Biochemist: The site on this MIP18 family-like domain-containing protein from Pseudomonadota is mostly helical, with greasy and aromatic side chains lying among acidic and polar ones. How does a nanobody cover the former without stranding the latter away from water?

The target sequence is: MIRAEAMSEPENATVCDSIRDALRMIIDPELGRNIVDLGLIYDVSVEDGGIAHVTMTTTTKGCPASEYLKEAVRNCVWYVPGVEYAEVRLTYEPAWTPDMMAG

The starting nanobody is: QVQLQESGGGLVQAGGSLRLSCAVSGSSFIILLVDWYRQAPGKQRELVASLKIVGGADYADSVKGRFTITRDNAKNTVYLQMNSLKPEDTAVYYCHAVAMPAGSYGKPYDYWGQGTQVTVSS

Here is the predicted structure of the unmutated complex.
């Protein structure tokens, strides 16, 4: 369910695209591909005031790299134009599968 | 470990142009932001131009329209094109980057170059 605040301004959708573009710079250390193409980014939304919400997963639940990836995502999103603050949520619902990879 | 190396400084007449380069080297890293700062004698270091990971170039009012920051991701190099130079542009120019090196656990660090002198004569 998309929250009304996240969809209230057209510029927020453009900022969401910029967030996804920036996140392609983050490489999963286990598979060596960027985390967007791996399907690890489940959702990106931006509220009024530039509050970004990213929902992500990892390829393996409880993976040692999960905190690294979460922090890398948070810091990366913080530097995207139009983002004032970034909240990142890690979830395994649904669990990641290889079918989620692009291409 | 990320290292920054500036080049392209020198002496130029007012109205002339220079292109500064900042080569970023090291093991695997993600660059979040690259800035150019300058510091004239007796003055505080000031931000001149900033380039974010995607889009977003921003400039100090004093250089807007004259300076352009760009990057070449294949060379991990950021450029500052300085046109219509004025004597008040005389300063040491510093490259600054915020980057996440491999093994940082997603934590970014600040990196600075050694600086390059730009001198604009009238």
């Amino acid at each position: 369910m998309i929250r009304a605040e996240a969809m209230s301004e057209p510029e927020n959708a453009t900022v969401c695209d910029s967030i996804r573009d920036a996140l392609r710079m983050i490489i999963d250390p286990e598979l060596g591909r960027n985390i967007v193409d791996l399907g690890l980014i489940y959702d990106v939304s931006v509220e009024d005031g530039g509050i970004a919400h990213v929902t992500m997963t990892t390829t393996t639940k409880g993976c040692p790299a999960s905190e690294y990836l979460k922090e890398a995502v948070r810091n990366c999103v913080w530097y995207v134009p139009g983002v004032e603050y970034a909240e990142v949520r890690l979830t395994y619902e649904p669990a990641w599968t290889p079918d989620m990879m692009a291409g | 470990q990320v290292q920054l190396q500036e080049s392209g400084g020198g002496l130029v007449q007012a109205g002339g142009s220079l292109r500064l380069s900042c080569a970023v080297s090291g093991s695997s890293f993600i660059i979040l932001l690259v800035d150019w700062y300058r510091q004239a004698p007796g003055k505080q270091r000031e931000l001149v131009a900033s380039l974010k990971i995607v889009g977003g170039a921003d400039y100090a009012d004093s250089v807007k329209g004259r300076f352009t920051i760009t990057r070449d991701n294949a060379k991990n190099t950021v450029y500052l094109q300085m046109n219509s130079l004025k004597p008040e542009d005389t300063a040491v120019y510093y490259c600054h980057a915020v980057a996440m090196p491999a093994g940082s656990y997603g934590k970014p660090y600040d990196y600075w170059g050694q600086g390059t002198q730009v001198t604009v004569s009238s």

Structural biologist: Every structure here, and every gain, loss or tie, is computed rather than measured. Numbering runs sequentially along each chain, without an antibody scheme. Initially, the binder's CDR1 lies against target M25, I26, C76 and Y79, CDR2 reaches from S18 and A22 across to P81, and CDR3 meets N75 and Y79.

Biochemist: What does V98->L do in the binder's CDR3?

Structural biologist: That variant is expected to be a weaker binder. V98 rests against target Y79, whereas leucine leaves the complex without a reliable pose. Its extra length may crowd the ring.

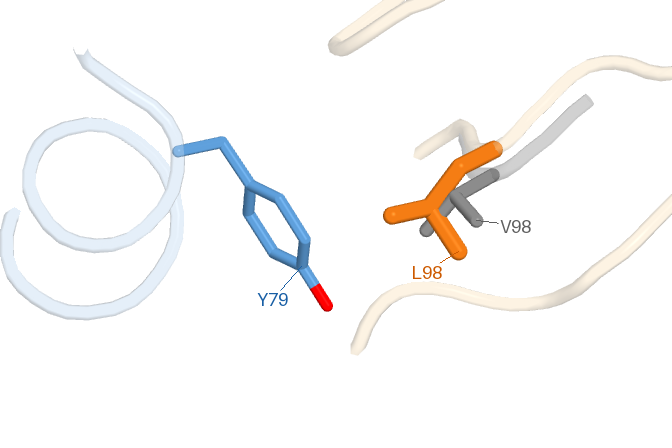
V98->L beside target Y79, with the old side chain gray, the new one orange and target residues blue. Each close-up shows one of several predicted models, with close polar atoms joined by dashes; only those that persist from model to model count as bonds in the text.

Biochemist: And I30->N, in CDR1?

Structural biologist: Again we expect a weaker binder. I30 covers target M25 and I26, and with asparagine the docking becomes uncertain. A polar amide probably suits those nonpolar neighbors poorly.

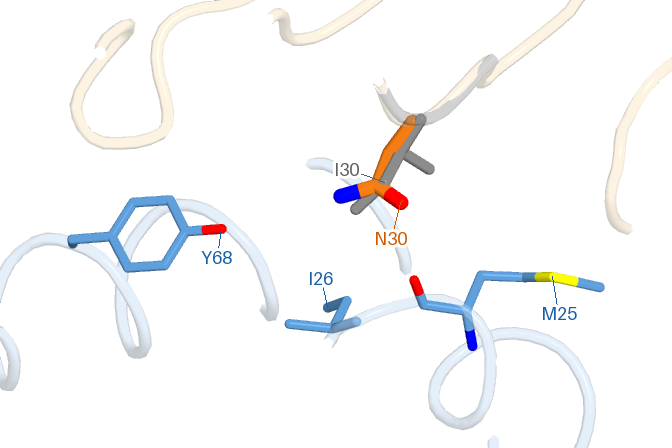
I30->N overlaid on the earlier pose, with target M25, I26 and Y68.

Biochemist: What about I53->L in CDR2 together with M100->H in CDR3?

Structural biologist: The pair is expected to make a weaker binder. I53 sits against target A22, M25 and Y79, while M100 only grazes A72, N75 and C76. The variant has no dependable placement. Altered branching or the more polar histidine could be responsible, but neither is isolated.

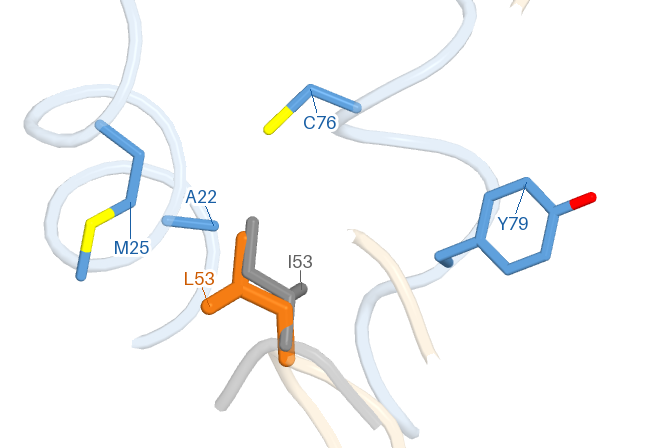
I53->L overlaid on the earlier pose, with target A22, M25, C76 and Y79.

Biochemist: How does K52->R in CDR2 fare?

Structural biologist: It is expected to be a stronger binder, and becomes the running best. Both side chains lean on target P81, and binder Y105 gains contact with target Y68. Arginine's flat guanidinium may offer proline a broader surface, though the contacts don't establish that.

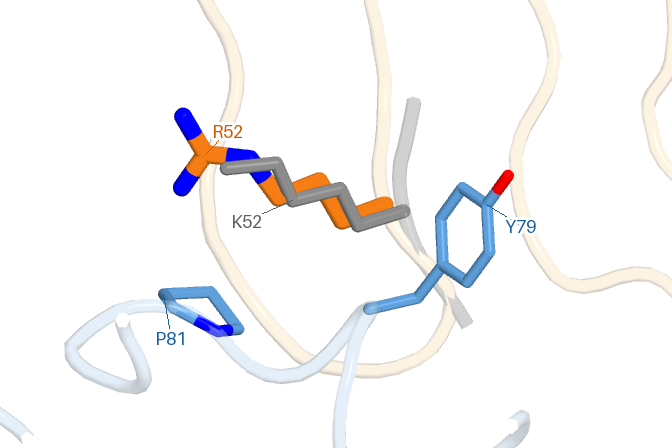
K52->R with target Y79 and P81.

Biochemist: What comes of L33->K in CDR1 with A57->P in CDR2?

Structural biologist: A stronger binder is expected, so both changes carry forward. Lysine keeps leucine's contact with target Y79, plausibly through its hydrocarbon stem. Position 57 has no lasting target contact either way, and Y105 loses its hold on Y68. Proline might stiffen the loop, but the contacts don't explain the gain, and neither change can claim it alone.

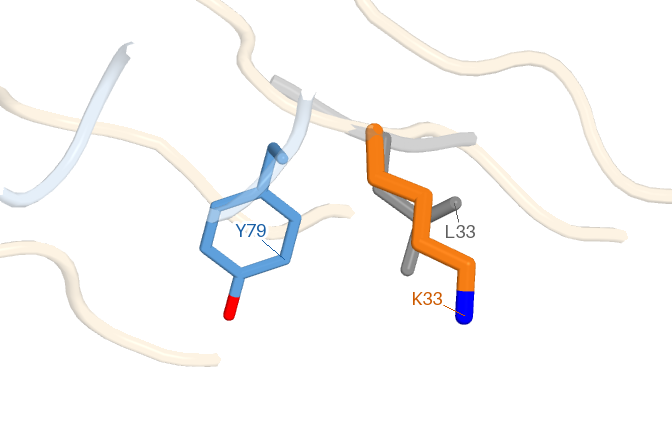
L33->K beside target Y79.

Biochemist: And K33->G at that same CDR1 position?

Structural biologist: This variant is expected to be a much weaker binder, and it has no trustworthy pose. Leucine and lysine both reach target Y79. Glycine removes that surface and may also loosen the loop.

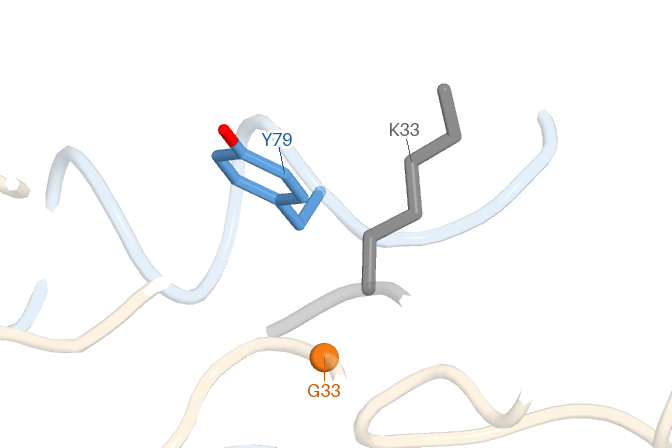
K33->G beside target Y79.

Biochemist: What if L32->R in CDR1 accompanies R52->L in CDR2?

Structural biologist: We expect a much weaker binder. L32 lies against target C76 and Y79, and R52 against P81, but the variant finds no convincing arrangement. Burying a charge at 32 could be costly, as could shortening 52, and the two effects can't be separated.

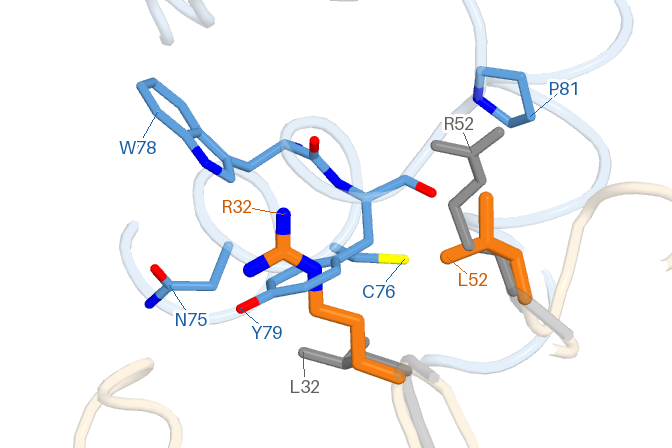
L32->R and R52->L overlaid on the earlier pose, with target N75, C76, W78, Y79 and P81.

Biochemist: What does L32->F do?

Structural biologist: It is expected to be a weaker binder. Phenylalanine keeps target C76 and Y79 and adds N75. Binder M100 picks up Y68 and E71, but I30 loses M25. The ring may shift the neighboring loops, so that wider contact brings no better fit.

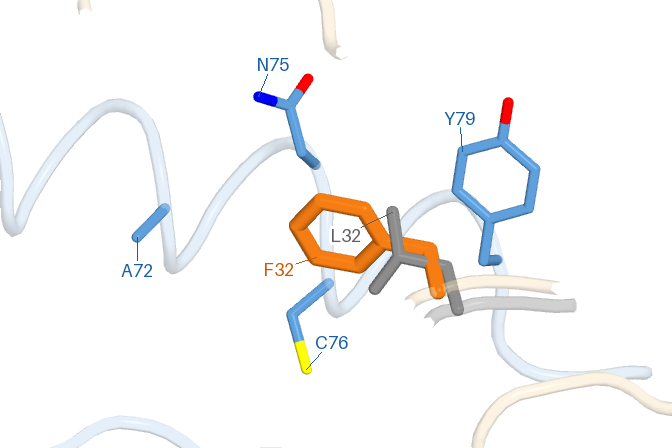
L32->F with target A72, N75, C76 and Y79.

Biochemist: How about M100->I in CDR3?

Structural biologist: That is expected to be a much stronger binder, and it becomes the running best. In the preceding design M100 rests on target A72, and isoleucine does likewise, while I30 loses M25. A stiffer, branched side chain may settle there more readily, but the contacts alone don't account for so large a gain.

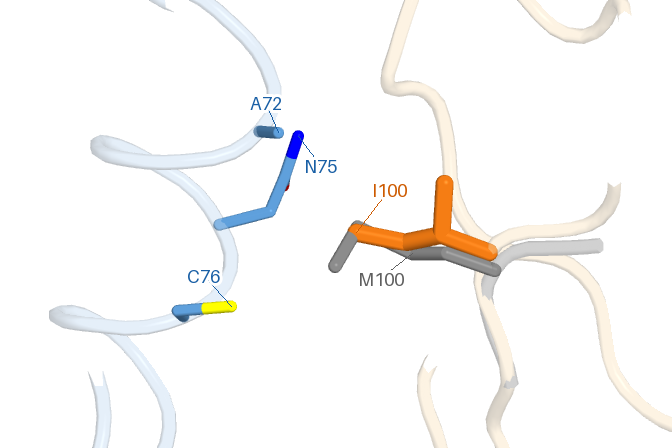
M100->I with target A72, N75 and C76.

Biochemist: And K107->R, also in CDR3?

Structural biologist: It is expected to bind about equally well, so K107 stays. Either residue merely brushes target E71 and N75, which suggests that exchanging one positive group for another matters little at this edge.

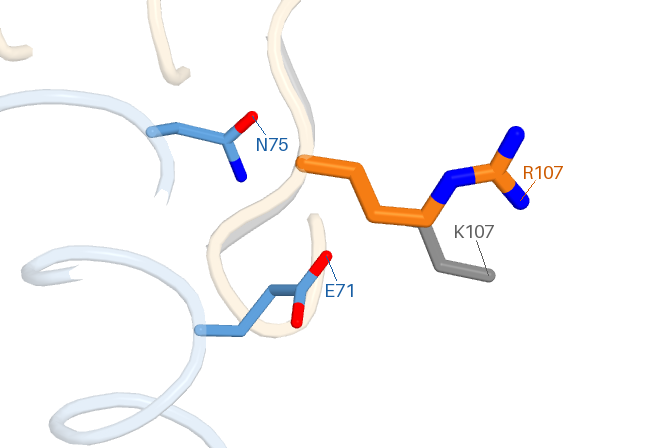
K107->R with target E71 and N75.

Biochemist: What happens with V98->W?

Structural biologist: A much weaker binder is expected. Valine's fit against target Y79 gives way to an unresolved pose. Since leucine also does worse, the likely explanation is limited room, which the bulky indole would exceed further.

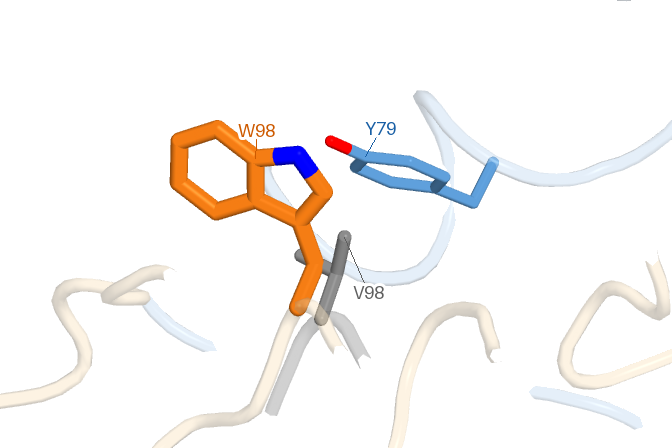
V98->W beside target Y79.

Biochemist: What about Y105->G in CDR3?

Structural biologist: Predicted binding is essentially unchanged, and the running best keeps tyrosine. Both residues only skim target E67, Y68 and E71, so the ring apparently contributes little in this design.

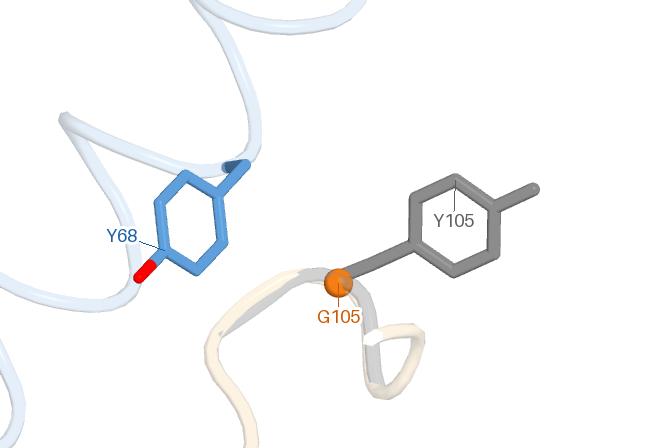
Y105->G near target Y68.

Biochemist: And R52->K combined with V54->P, both in CDR2?

Structural biologist: Together they are expected to give a much weaker binder. R52 meets target P81, and V54 touches S18, D21, A22 and V80, but the variant cannot be placed reliably. Lysine supports a pose in the starting design, so I suspect proline's backbone constraint, though this pair doesn't isolate it.

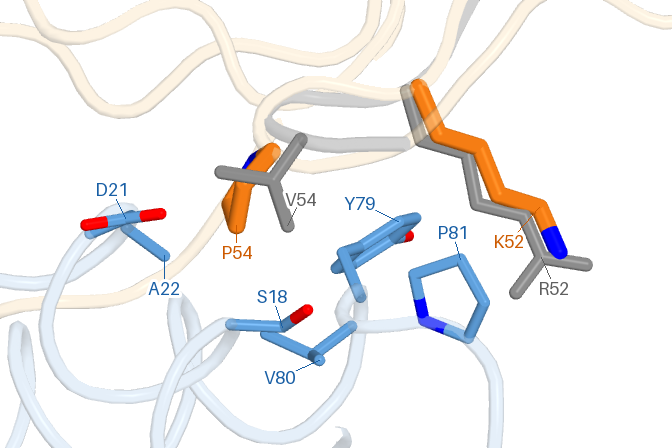
V54->P and R52->K overlaid on the earlier pose, with target S18, D21, A22, Y79, V80 and P81.

Biochemist: How does V54->G fare?

Structural biologist: It is expected to be neither a stronger nor a weaker binder, so valine remains. Glycine gives up valine's packing but makes a backbone hydrogen bond to target S18, and binder I53 gains contact with C76. These may offset the lost surface.

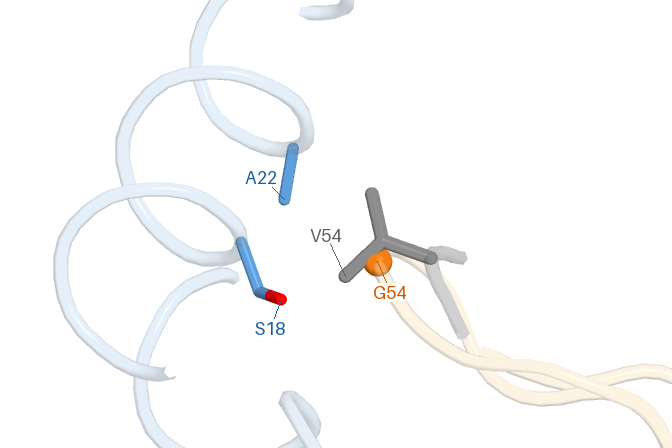
V54->G with target S18 and A22, the old binder overlaid on the new pose.

Biochemist: What does G106->R do in CDR3?

Structural biologist: We expect a much weaker binder. The G106 backbone hydrogen-bonds to target N75, and with arginine no credible pose emerges. That close approach may need glycine's small size or its unusual backbone freedom.

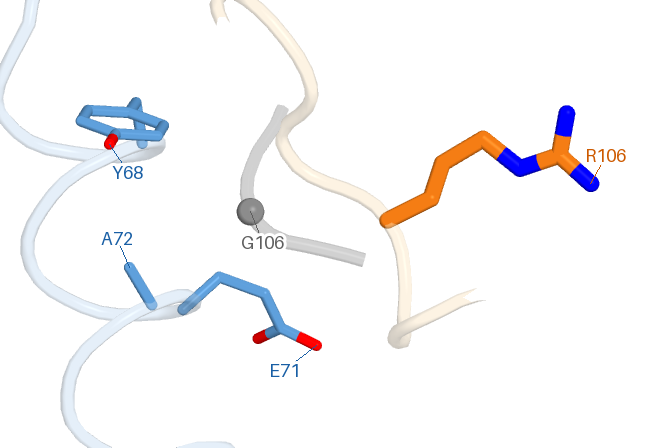
G106->R overlaid on the earlier pose, with target Y68, E71 and A72.

Biochemist: And L32->F, now with I100 in place?

Structural biologist: Here it is expected to be a much weaker binder. L32 now contacts target N75, C76 and Y79, and phenylalanine leaves the docking in doubt. The ring is unfavorable in both backgrounds, and perhaps isoleucine at 100 adjusts to it less easily than methionine.

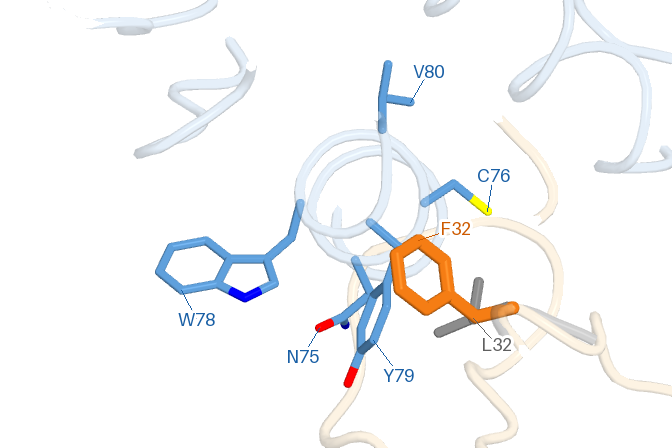
L32->F overlaid on the earlier pose, with target N75, C76, W78, Y79 and V80.

Biochemist: Which design comes out best overall?

Structural biologist: The one carrying L33->K, K52->R, A57->P and M100->I. It is expected to be a much stronger binder than the start, and its interface is predicted with confidence.

Its sequence is: QVQLQESGGGLVQAGGSLRLSCAVSGSSFIILKVDWYRQAPGKQRELVASLRIVGGPDYADSVKGRFTITRDNAKNTVYLQMNSLKPEDTAVYYCHAVAIPAGSYGKPYDYWGQGTQVTVSS

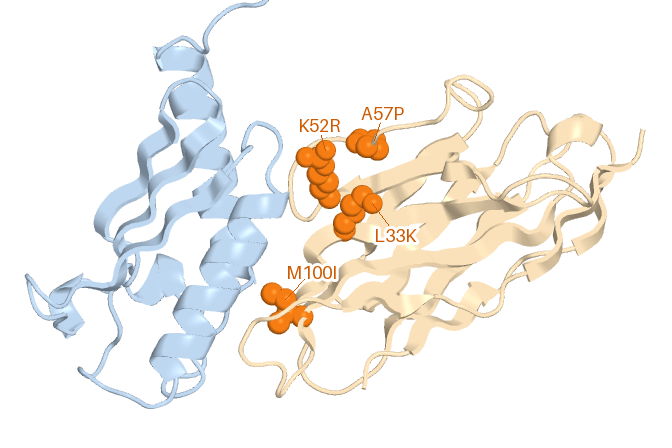
The final complex, with the target pale blue, the binder pale orange and side chains that differ from the start as orange spheres.

Biochemist: So what does this target want from a binder?

Structural biologist: The predictions favor closely fitted, mostly aliphatic contact around target Y79, supplied by binder L32, K33, I53 and V98. That means leucine over phenylalanine at 32, a side chain with a hydrocarbon stretch at 33, and compact valine at 98. Around that center, they favor nonpolar I30 against target I26, I100 against A72, and R52 against P81. Glycine at 106 preserves the backbone hydrogen bond to N75, which binder P108 also touches. Position 54 accepts valine or glycine, and 105 and 107 tolerate the changes tried.

The predictions argue against extra bulk at 32, 98 or 106, asparagine at 30 and glycine at 33. Leucine at 53, histidine at 100, arginine at 32, leucine at 52 and proline at 54 deserve caution, though each appears only in an unfavorable pair.